# Shaping a nanobody against a MYND-type domain

The target was a MYND-type domain-containing protein from Sordariales.

Target sequence, possibly a single domain: MPPPDFTSPTVFQTFNTIPSTTTPTPPSETYYLLAEIKENLSLTRPTLICSDLSSTSFALTWSDLHASPHASDVDFKGLGLKKGNCILLPNAKRTDSSDEVKQGKVVIPGAKDEWEAQSGLRVIPGKLAKVVEVGQDWEFVIEEGEGKCGNCGKEGGEEDLAKCTGCRGVGYCSKECQVEAWTEGGHKSACKIIKSFKEIWP

Starting nanobody, numbered sequentially rather than by an antibody scheme: QVQLVESGGGLVQPGGSLRLSCVASGFLFSLSEMNWFRQAPGKEREFVAGVSRSGKSTYYADSVKGRFTVSRDDAKNTVYLQMNSLKPEDTGVYYCKREGKRPELELWGQGTQVTVSS

Modelled complex:
């Protein structure tokens, strides 16, 4: 299933365009907040600084039903929540501004070990610019891989080309072409993003 | 946004040289076969040169073989066309094209004017 339209500002929104937590329920169609993780400022509380499609910086934090979560409660490494990766959060809302937080922030709802399931948070391995490149040109990305070697471009049937074991979206006419694309052709970064998109939108 | 932007055109005397650049943005440049086309006044757009995804295969129209060199720099998302020994018949608007399996997946730049005259 193709990803949603990355060029649509109603589908891929920004920190300033998403509704506040106190706003009435938005329309029934799913929207997303897509942003790149820029810093991990987690001292006692889990806090990431993210930058969205409009280059607006915002804080991403976690809630807990029983107590304020500690930074150690979030498995940043295991979840891939590191600088240079992106978060994707469906139907995200921001807190209202206050004397403490003039801009507001985005809070992952839930309890420890349930945050991803309750919020729908996904992590996409790669910088925002690359993630957008893959998403907004998805038909080209997928269709150019079919019947052609992803490195040299030679034509071949599906039986003549071996699919990348990671993303399964790009074929190669030989192992040498696969290795060259992986090391020199930039496929390594795109492969992880393609795989993520297929998992998020099967 | 997905786009191609050409630059480097200009006015040059016969026998001179120019280097055209085509900067790509908004798509996975490394997956793209890139071609140069040109269009002279009153004529149809014609193929000039092309470069494979890997950069290891290049192709040239007979009229430019030995004079033009196409190359790519994937770190800069750029395709180049080095034009040497220019002739008046090389005059035209030069377009960068990303090839696609269907017309809907093809992408064209806006073009850059090259004029070869004494």
């Amino acid at each position: 299933m193709p990803p949603p339209d990355f060029t649509s500002p109603t589908v891929f929104q920004t920190f300033n365009t998403i509704p506040s937590t106190t706003t009435p329920t938005p329309p029934s169609e799913t929207y997303y907040l897509l942003a790149e993780i820029k810093e991990n400022l987690s001292l006692t509380r889990p806090t990431l600084i993210c930058s969205d499609l409009s280059s607006t910086s915002f804080a991403l934090t976690w809630s807990d039903l029983h107590a304020s979560p500690h930074a150690s409660d979030v498995d940043f490494k295991g979840l891939g929540l590191k600088k240079g990766n992106c978060i994707l959060l469906p139907n995200a809302k921001r807190t209202d501004s206050s004397d403490e937080v003039k801009q507001g922030k985005v809070v992952i709802p839930g309890a420890k070990d349930e945050w991803e399931a309750q919020s729908g948070l996904r992590v996409i391995p790669g910088k925002l610019a690359k993630v957008v490149e893959v998403g907004q040109d998805w038909e080209f990305v997928i269709e150019e891989g079919e019947g052609k070697c992803g490195n040299c471009g030679k034509e071949g049937g599906e039986e003549d080309l071996a699919k990348c074991t990671g993303c399964r979206g790009v074929g190669y006419c030989s192992k040498e072409c696969q290795v060259e694309a992986w090391t020199e052709g930039g496929h390594k970064s795109a492969c992880k993003i393609i795989k993520s998109f297929k998992e998020i939108w099967p | 946004q997905v786009q191609l932007v050409e630059s480097g055109g200009g006015l040059v005397q016969p026998g001179g040289s120019l280097r055209l650049s085509c900067v790509a943005s908004g798509f996975l440049f490394s997956l793209s076969e890139m071609n140069w086309f040109r269009q002279a006044p009153g004529k149809e757009r014609e193929f000039v040169a092309g470069v494979s995804r890997s950069g290891k295969s290049t192709y040239y129209a007979d009229s430019v073989k030995g004079r033009f060199t196409v190359s790519r720099d994937d770190a800069k998302n750029t395709v180049y066309l080095q034009m040497n020994s220019l002739k008046p018949e090389d005059t035209g608007v030069y377009y960068c094209k990303r090839e696609g399996k269907r017309p809907e997946l093809e992408l064209w730049g806006q073009g850059t004017q090259v004029t070869v005259s004494s």

All structures and binding effects described here were predicted by computation, not measured.

## 1. Candidate F27M and S54N

F27M with S54N was flagged for a large predicted affinity gain. In the binder's CDR1 loop, Phe27 had rested on target Asp137, whereas Met27 only grazed it and Glu133. In CDR2, Asn54 kept the backbone hydrogen bond to target Asn151 and extended its packing to Cys152. Binder Leu31 also gained contact with target Gly150, and binder Arg53 with Lys148 and Gly153. A closer fit along this target loop may explain the gain, though neither mutation was tested alone. Both entered the working design.

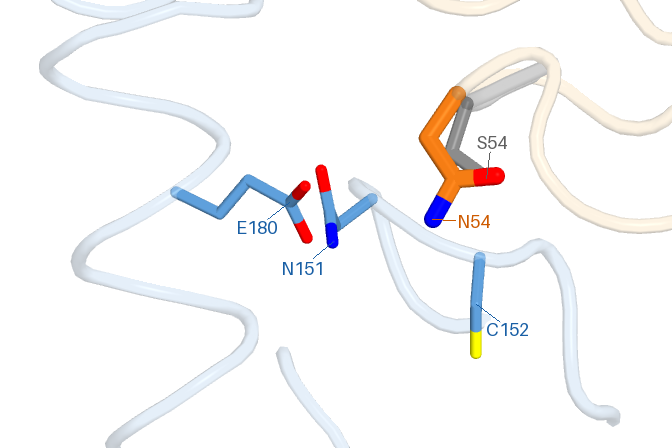
S54N beside target Asn151, Cys152 and Glu180, with the old side chain gray, the new one orange and target residues blue. The close-ups each come from a single predicted structure, whose polar contacts are dashed; the text counts only contacts that most of the models share.

## 2. Candidate E33D

With E33D, the binder's predicted affinity for the target rose. Glu33 in CDR1 had hardly met target Lys148, but Asp33 formed a salt bridge with it. The shorter side chain probably placed the same negative charge better, outweighing binder Arg53's loss of packing and a hydrogen bond with target Glu144. The mutation was carried forward.

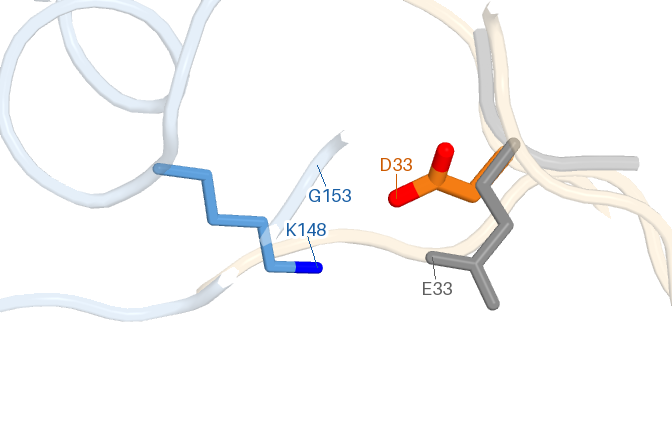
E33D with target Lys148 and Gly153.

## 3. Candidate L31Y and G100S

L31Y with G100S was predicted to be roughly neutral for binding. In CDR1, Tyr31 exchanged leucine's contacts with target Val141 and Gly150 for Val170, Ala190 and a hydrogen bond to His187. In CDR3, Ser100 settled against target Phe140, which glycine had only brushed, while binder Leu105 lost that ring. Gains and losses apparently balanced, and neither mutation was kept.

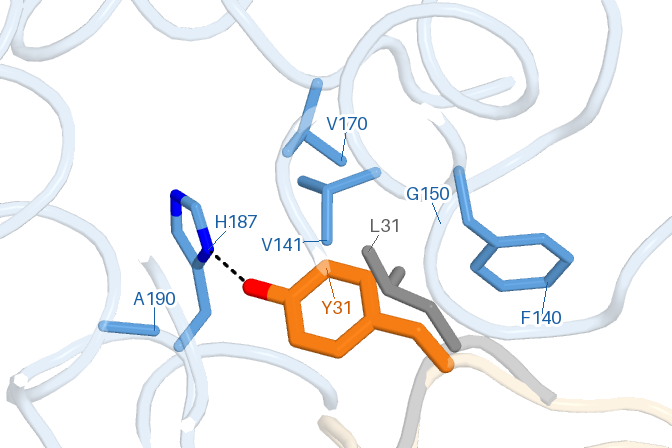
L31Y among target Val141, Gly150, Val170, His187 and Ala190.

## 4. Candidate M27F and S32M

Much weaker binding was computed for M27F with S32M. In the working design's CDR1, Met27 lay against target Asp137 and Ser32 just reached Phe140. The mutant could not be placed reliably on the target, so no new contacts explained the loss or singled out either mutation. The pair was dropped.

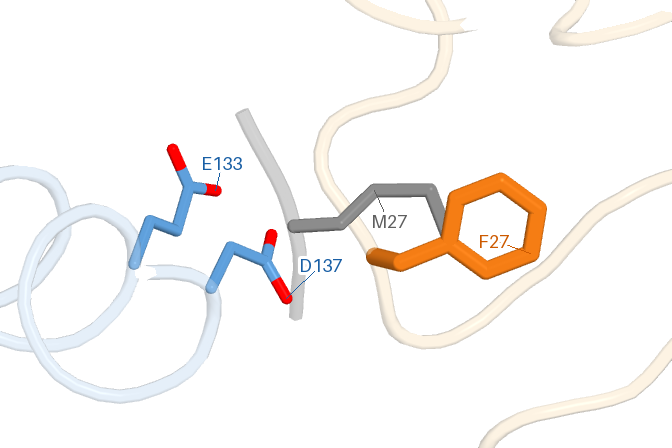
M27F near target Glu133 and Asp137.

## 5. Candidate R53S

R53S was flagged for a large predicted affinity loss. Arg53 in CDR2 had formed a salt bridge with target Glu144, hydrogen-bonded to the Cys149 backbone, and lain along Lys148, Asn151, Cys152 and Gly153. Ser53 retained only a faint touch on Lys148. Serine presumably lacked both the reach and the charge to span this site, and the working design kept arginine.

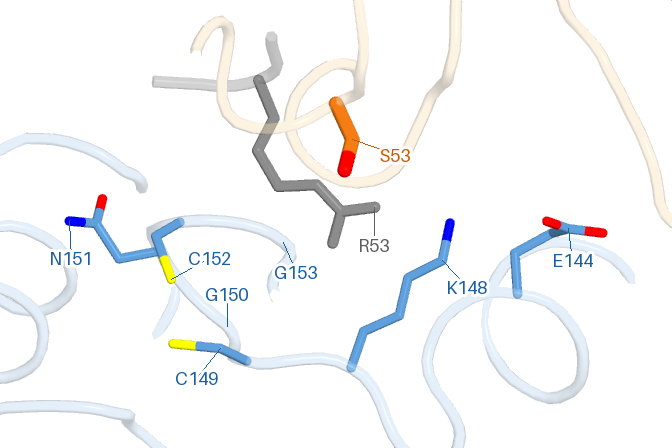
R53S with target Glu144 and the loop from Lys148 to Gly153.

## 6. Candidate G100H and L105K

With G100H and L105K, both in CDR3, modelled affinity stayed about where it was. His100 replaced glycine's marginal contacts with packing on target Phe140 and a hydrogen bond to Glu143. Lys105 traded leucine's packing against target Glu139, Phe140 and Glu143 for salt bridges to those glutamates. Binder Arg102 meanwhile lost its bridge to Glu139, suggesting that charge pairing was partly just redistributed. Neither mutation was adopted.

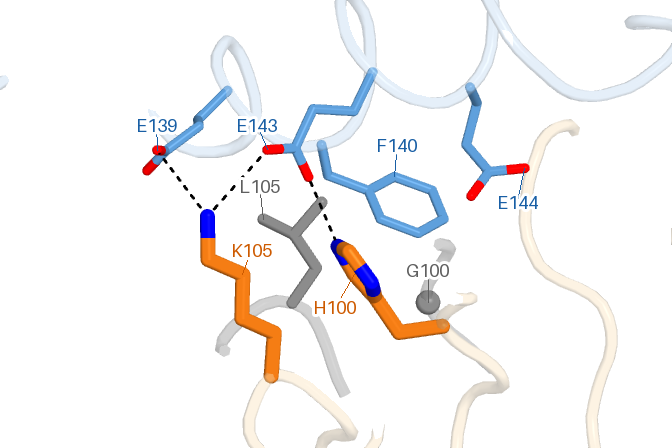
L105K and G100H facing target Glu139, Phe140, Glu143 and Glu144.

## 7. Candidate S30K and R98Y

S30K with R98Y was predicted to be strongly unfavorable for binding. Ser30 in CDR1 had hydrogen-bonded to the backbone of target Gly185, while Arg98 in CDR3 had paired with Asp137 and leaned on Phe140. Tyrosine cannot supply that salt bridge, a plausible cause, but no dependable complex emerged and the lysine may also have mattered. Both were discarded.

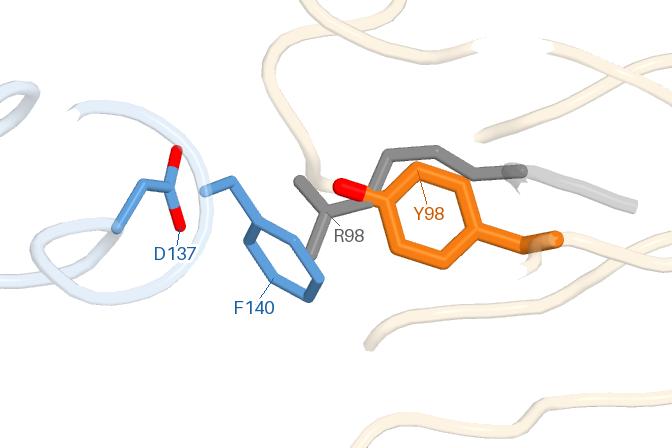
R98Y beside target Asp137 and Phe140.

## 8. Candidate L28A and R98H

The computation gave far weaker binding for L28A with R98H. Leu28 in CDR1 had covered hydrophobic target Val141 and Ala190. Alanine offers much less surface, and a mostly uncharged histidine is a poor substitute for binder Arg98 opposite target Asp137. Either could have hurt, but the mutant had no trustworthy binding geometry to inspect. The working design stood.

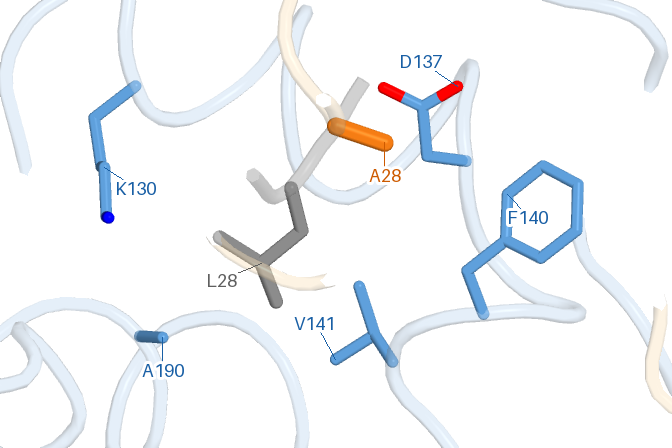
L28A among target Lys130, Asp137, Phe140, Val141 and Ala190.

## 9. Candidate R53Y

The prediction flagged R53Y for a large affinity loss. Tyr53 packed against target Lys148 and hydrogen-bonded to its backbone, but gave up arginine's Glu144 salt bridge and wider hold on the loop. The binder shifted, and its Gln1, Val2 and Gly26 lost contact with target Gln136. Bulk alone apparently could not replace a flexible, charged side chain, and the mutation was rejected.

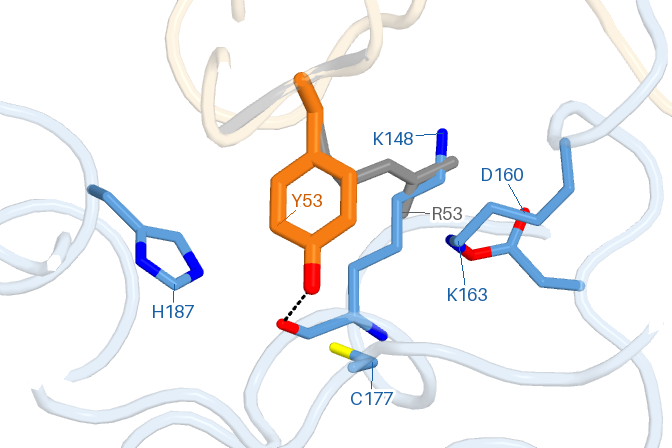
R53Y, with the old binder overlaid on the new pose, near target Lys148, Asp160, Lys163, Cys177 and His187.

## 10. Candidate S32M

With S32M alone, predicted affinity was essentially unchanged. Met32 packed against target Phe140, which serine had scarcely reached, but backbone hydrogen bonds from binder Gln1 to target Gln136 and binder Leu28 to target Asp137 disappeared. The mutation was not kept. Its neutrality suggested that the loss in candidate 4 came from restoring Phe27, or from the combination.

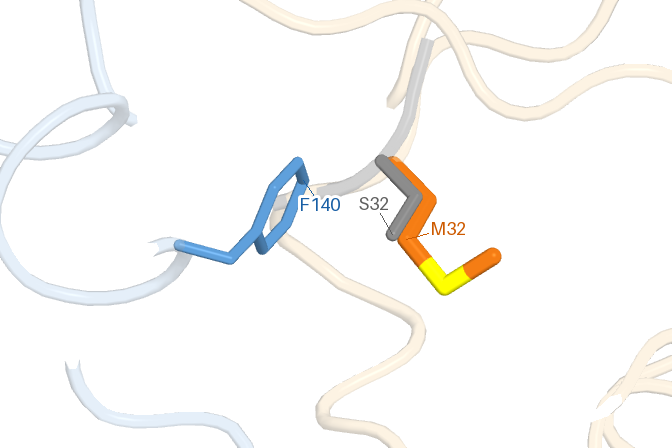
S32M next to target Phe140.

## 11. Candidate M27R and N54W

M27R with N54W was modelled as highly unfavorable for binding. Binder Met27 had contacted target Asp137, and binder Asn54 had fitted against Asn151 and Cys152, hydrogen-bonding to the Asn151 backbone. Tryptophan may have been too bulky for that loop, but without a credible model of the complex the cause remained open. Neither mutation went forward.

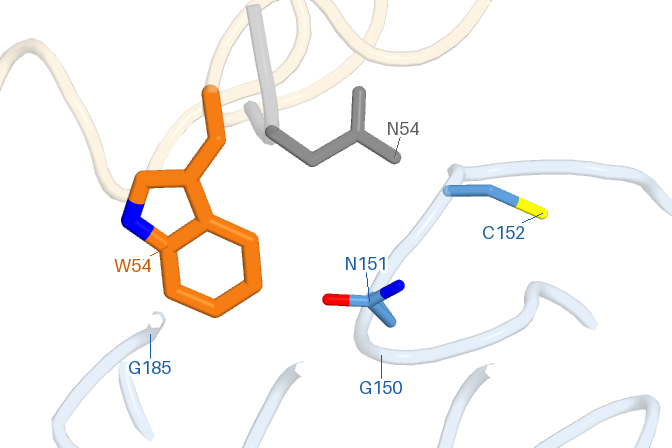
N54W with target Gly150, Asn151, Cys152 and Gly185.

## 12. Candidate L28Y

Practically unaltered binding was computed for L28Y. Like leucine, binder Tyr28 covered target Val141 and Ala190 and hydrogen-bonded through its backbone to Asp137, though binder Gln1 lost its bond to target Gln136. The patch seemed to accept a ring without rewarding it, so leucine stayed.

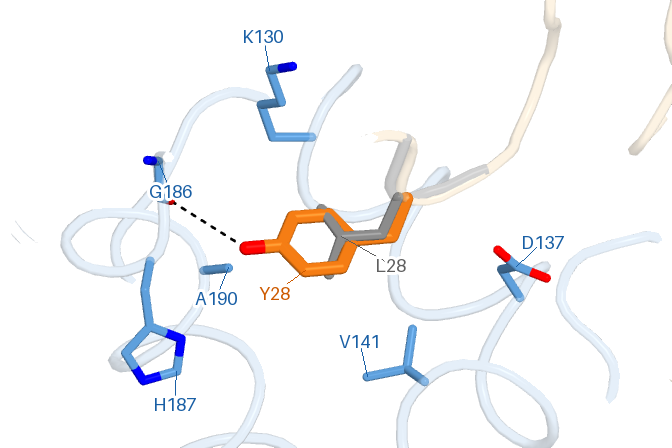
L28Y near target Asp137, Val141 and Ala190.

## 13. Candidate G100R

G100R was flagged for a steep drop in predicted affinity. Where glycine had made little contact, binder Arg100 formed a salt bridge with target Asp137 and packed on Phe140. However, CDR1 contacts rearranged: binder Leu28 left target Ala190 for Glu133, Val134 and Asp137, and binder Leu31 lost target Val141. Accommodating the long side chain may have cost more than the bridge returned. It was not retained.

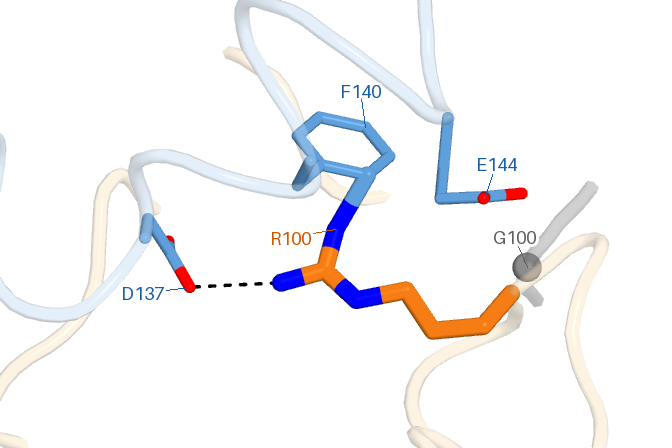
G100R facing target Asp137, Phe140 and Glu144.

## 14. Candidate L28F

With L28F, the expected affinity held roughly level. Binder Phe28 preserved leucine's contacts and added packing on target Val134 and Asp137, while binder Ser30 lost its hydrogen bond to target Gly185. As with tyrosine, extra surface brought no evident advantage, suggesting that leucine was already large enough. The working design was unchanged.

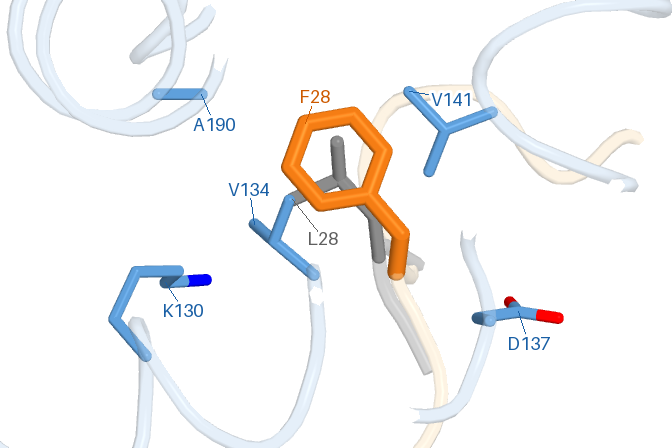
L28F among target Lys130, Val134, Asp137, Val141 and Ala190.

## 15. Candidate S32R

S32R was predicted to be very unfavorable for binding. Unlike serine, binder Arg32 packed on target Phe140 and formed a salt bridge with Asp137. Yet binder Gly26 lost its hydrogen bond to target Gln136, and binder Leu31 again lost target Val141. Since methionine had been tolerated here, arginine's charge or greater reach probably disturbed a site already served by binder Arg98. Serine was retained.

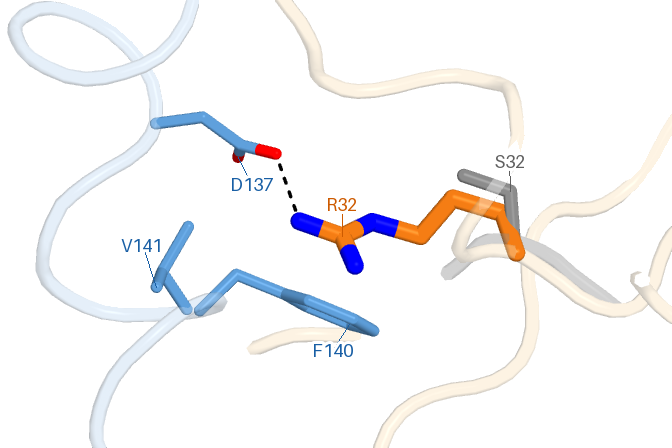
S32R beside target Asp137, Phe140 and Val141.

## 16. Candidate G100A and R102K

Tighter binding was computed for G100A with R102K, both in CDR3. Ala100 turned glycine's glancing contact with target Phe140 into packing. Lys102 lay against target Glu143 and kept that salt bridge, but lacked arginine's bridge to Glu139. A methyl group may have filled a small gap and stiffened the loop, although the lysine's contribution could not be separated. Both mutations joined the working design.

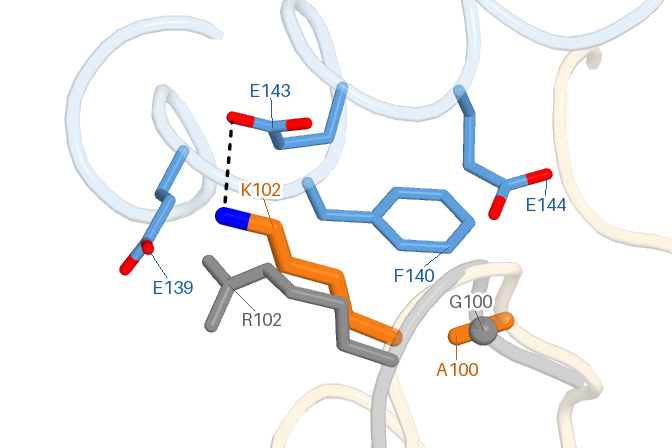
R102K and G100A with target Glu139, Phe140, Glu143 and Glu144.

## 17. Candidate M27H and R53H

M27H with R53H was flagged for a major loss of computed affinity. Binder His27 met target Asp137 more fully than methionine had. Binder His53 hydrogen-bonded to the backbones of target Gly150 and Asn151, but lost the Glu144 salt bridge and most of arginine's loop packing. Earlier single mutations made position 53 the likelier cause, without clearing His27. The pair was set aside.

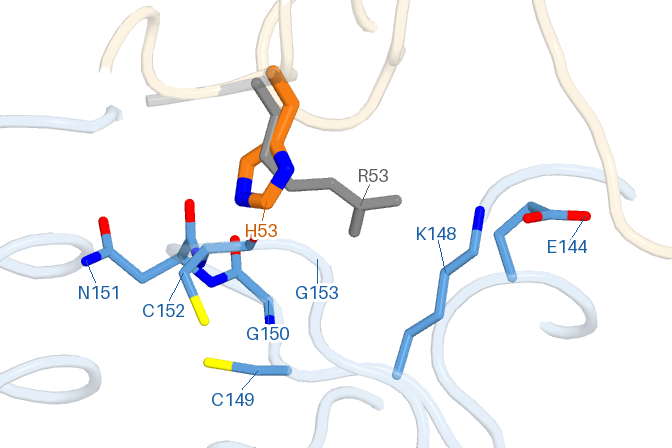
R53H alongside target Glu144 and Lys148 through Gly153.

## 18. Candidate S52I and R53Q

With S52I and R53Q, both in CDR2, predicted affinity fell sharply. Ile52, like serine, only skimmed target Cys152. Gln53 preserved packing on target Asn151, Cys152 and Gly153 and hydrogen-bonded to the loop's backbone, yet had no salt bridge to Glu144. This again suggested a need for arginine's charge, though isoleucine's effect was not isolated. Neither mutation was kept.

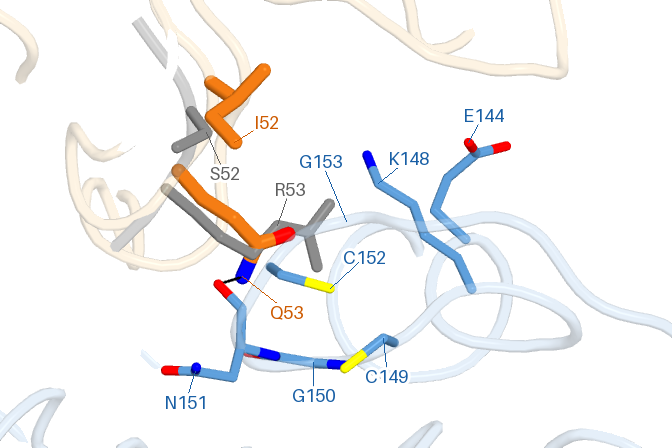
R53Q and S52I near target Glu144 and the Lys148 to Gly153 loop.

## The final design and what the predictions favored

Candidate 16 was the best overall, carrying F27M, E33D, S54N, G100A and R102K. It was predicted to bind far better than the starting nanobody, with a confidently modelled interface.

Final sequence: QVQLVESGGGLVQPGGSLRLSCVASGMLFSLSDMNWFRQAPGKEREFVAGVSRNGKSTYYADSVKGRFTVSRDDAKNTVYLQMNSLKPEDTGVYYCKREAKKPELELWGQGTQVTVSS

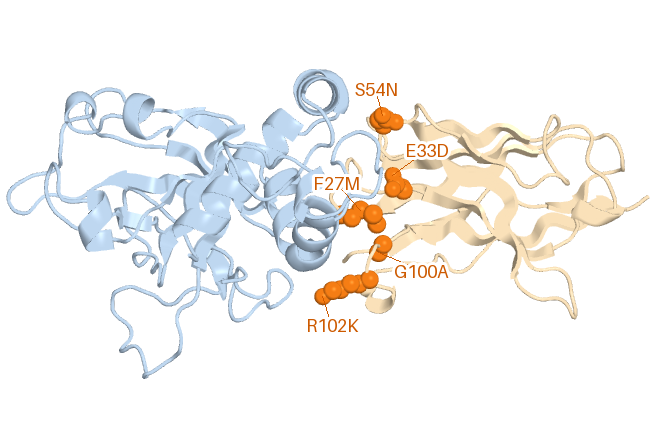
The final complex, with the target pale blue, the binder pale orange and side chains that differ from the start as orange spheres.

Along the target's loop from Lys148 to Gly153, the predictions favored arginine at binder position 53, long enough to follow the loop and charged to pair with target Glu144. Every candidate replacing it fared far worse. They also favored the short, acidic Asp33 opposite target Lys148, and polar Asn54 against target Asn151, the latter introduced together with Met27.

Along the target's acidic helix, the favored binder set Arg98 against Asp137, a small Ala100 against Phe140, Lys102 against Glu143, and Leu105 across Glu139, Phe140 and Glu143. Support for these choices came from paired mutations. Binder Leu28 and Leu31 covered target Val141, and aromatic rings at position 28 served about as well.

The predictions argued against removing binder Arg53 and, less directly, Arg98. They also disfavored arginine at binder positions 32 and 100, where a new salt bridge to target Asp137 came with the loss of existing CDR1 contacts.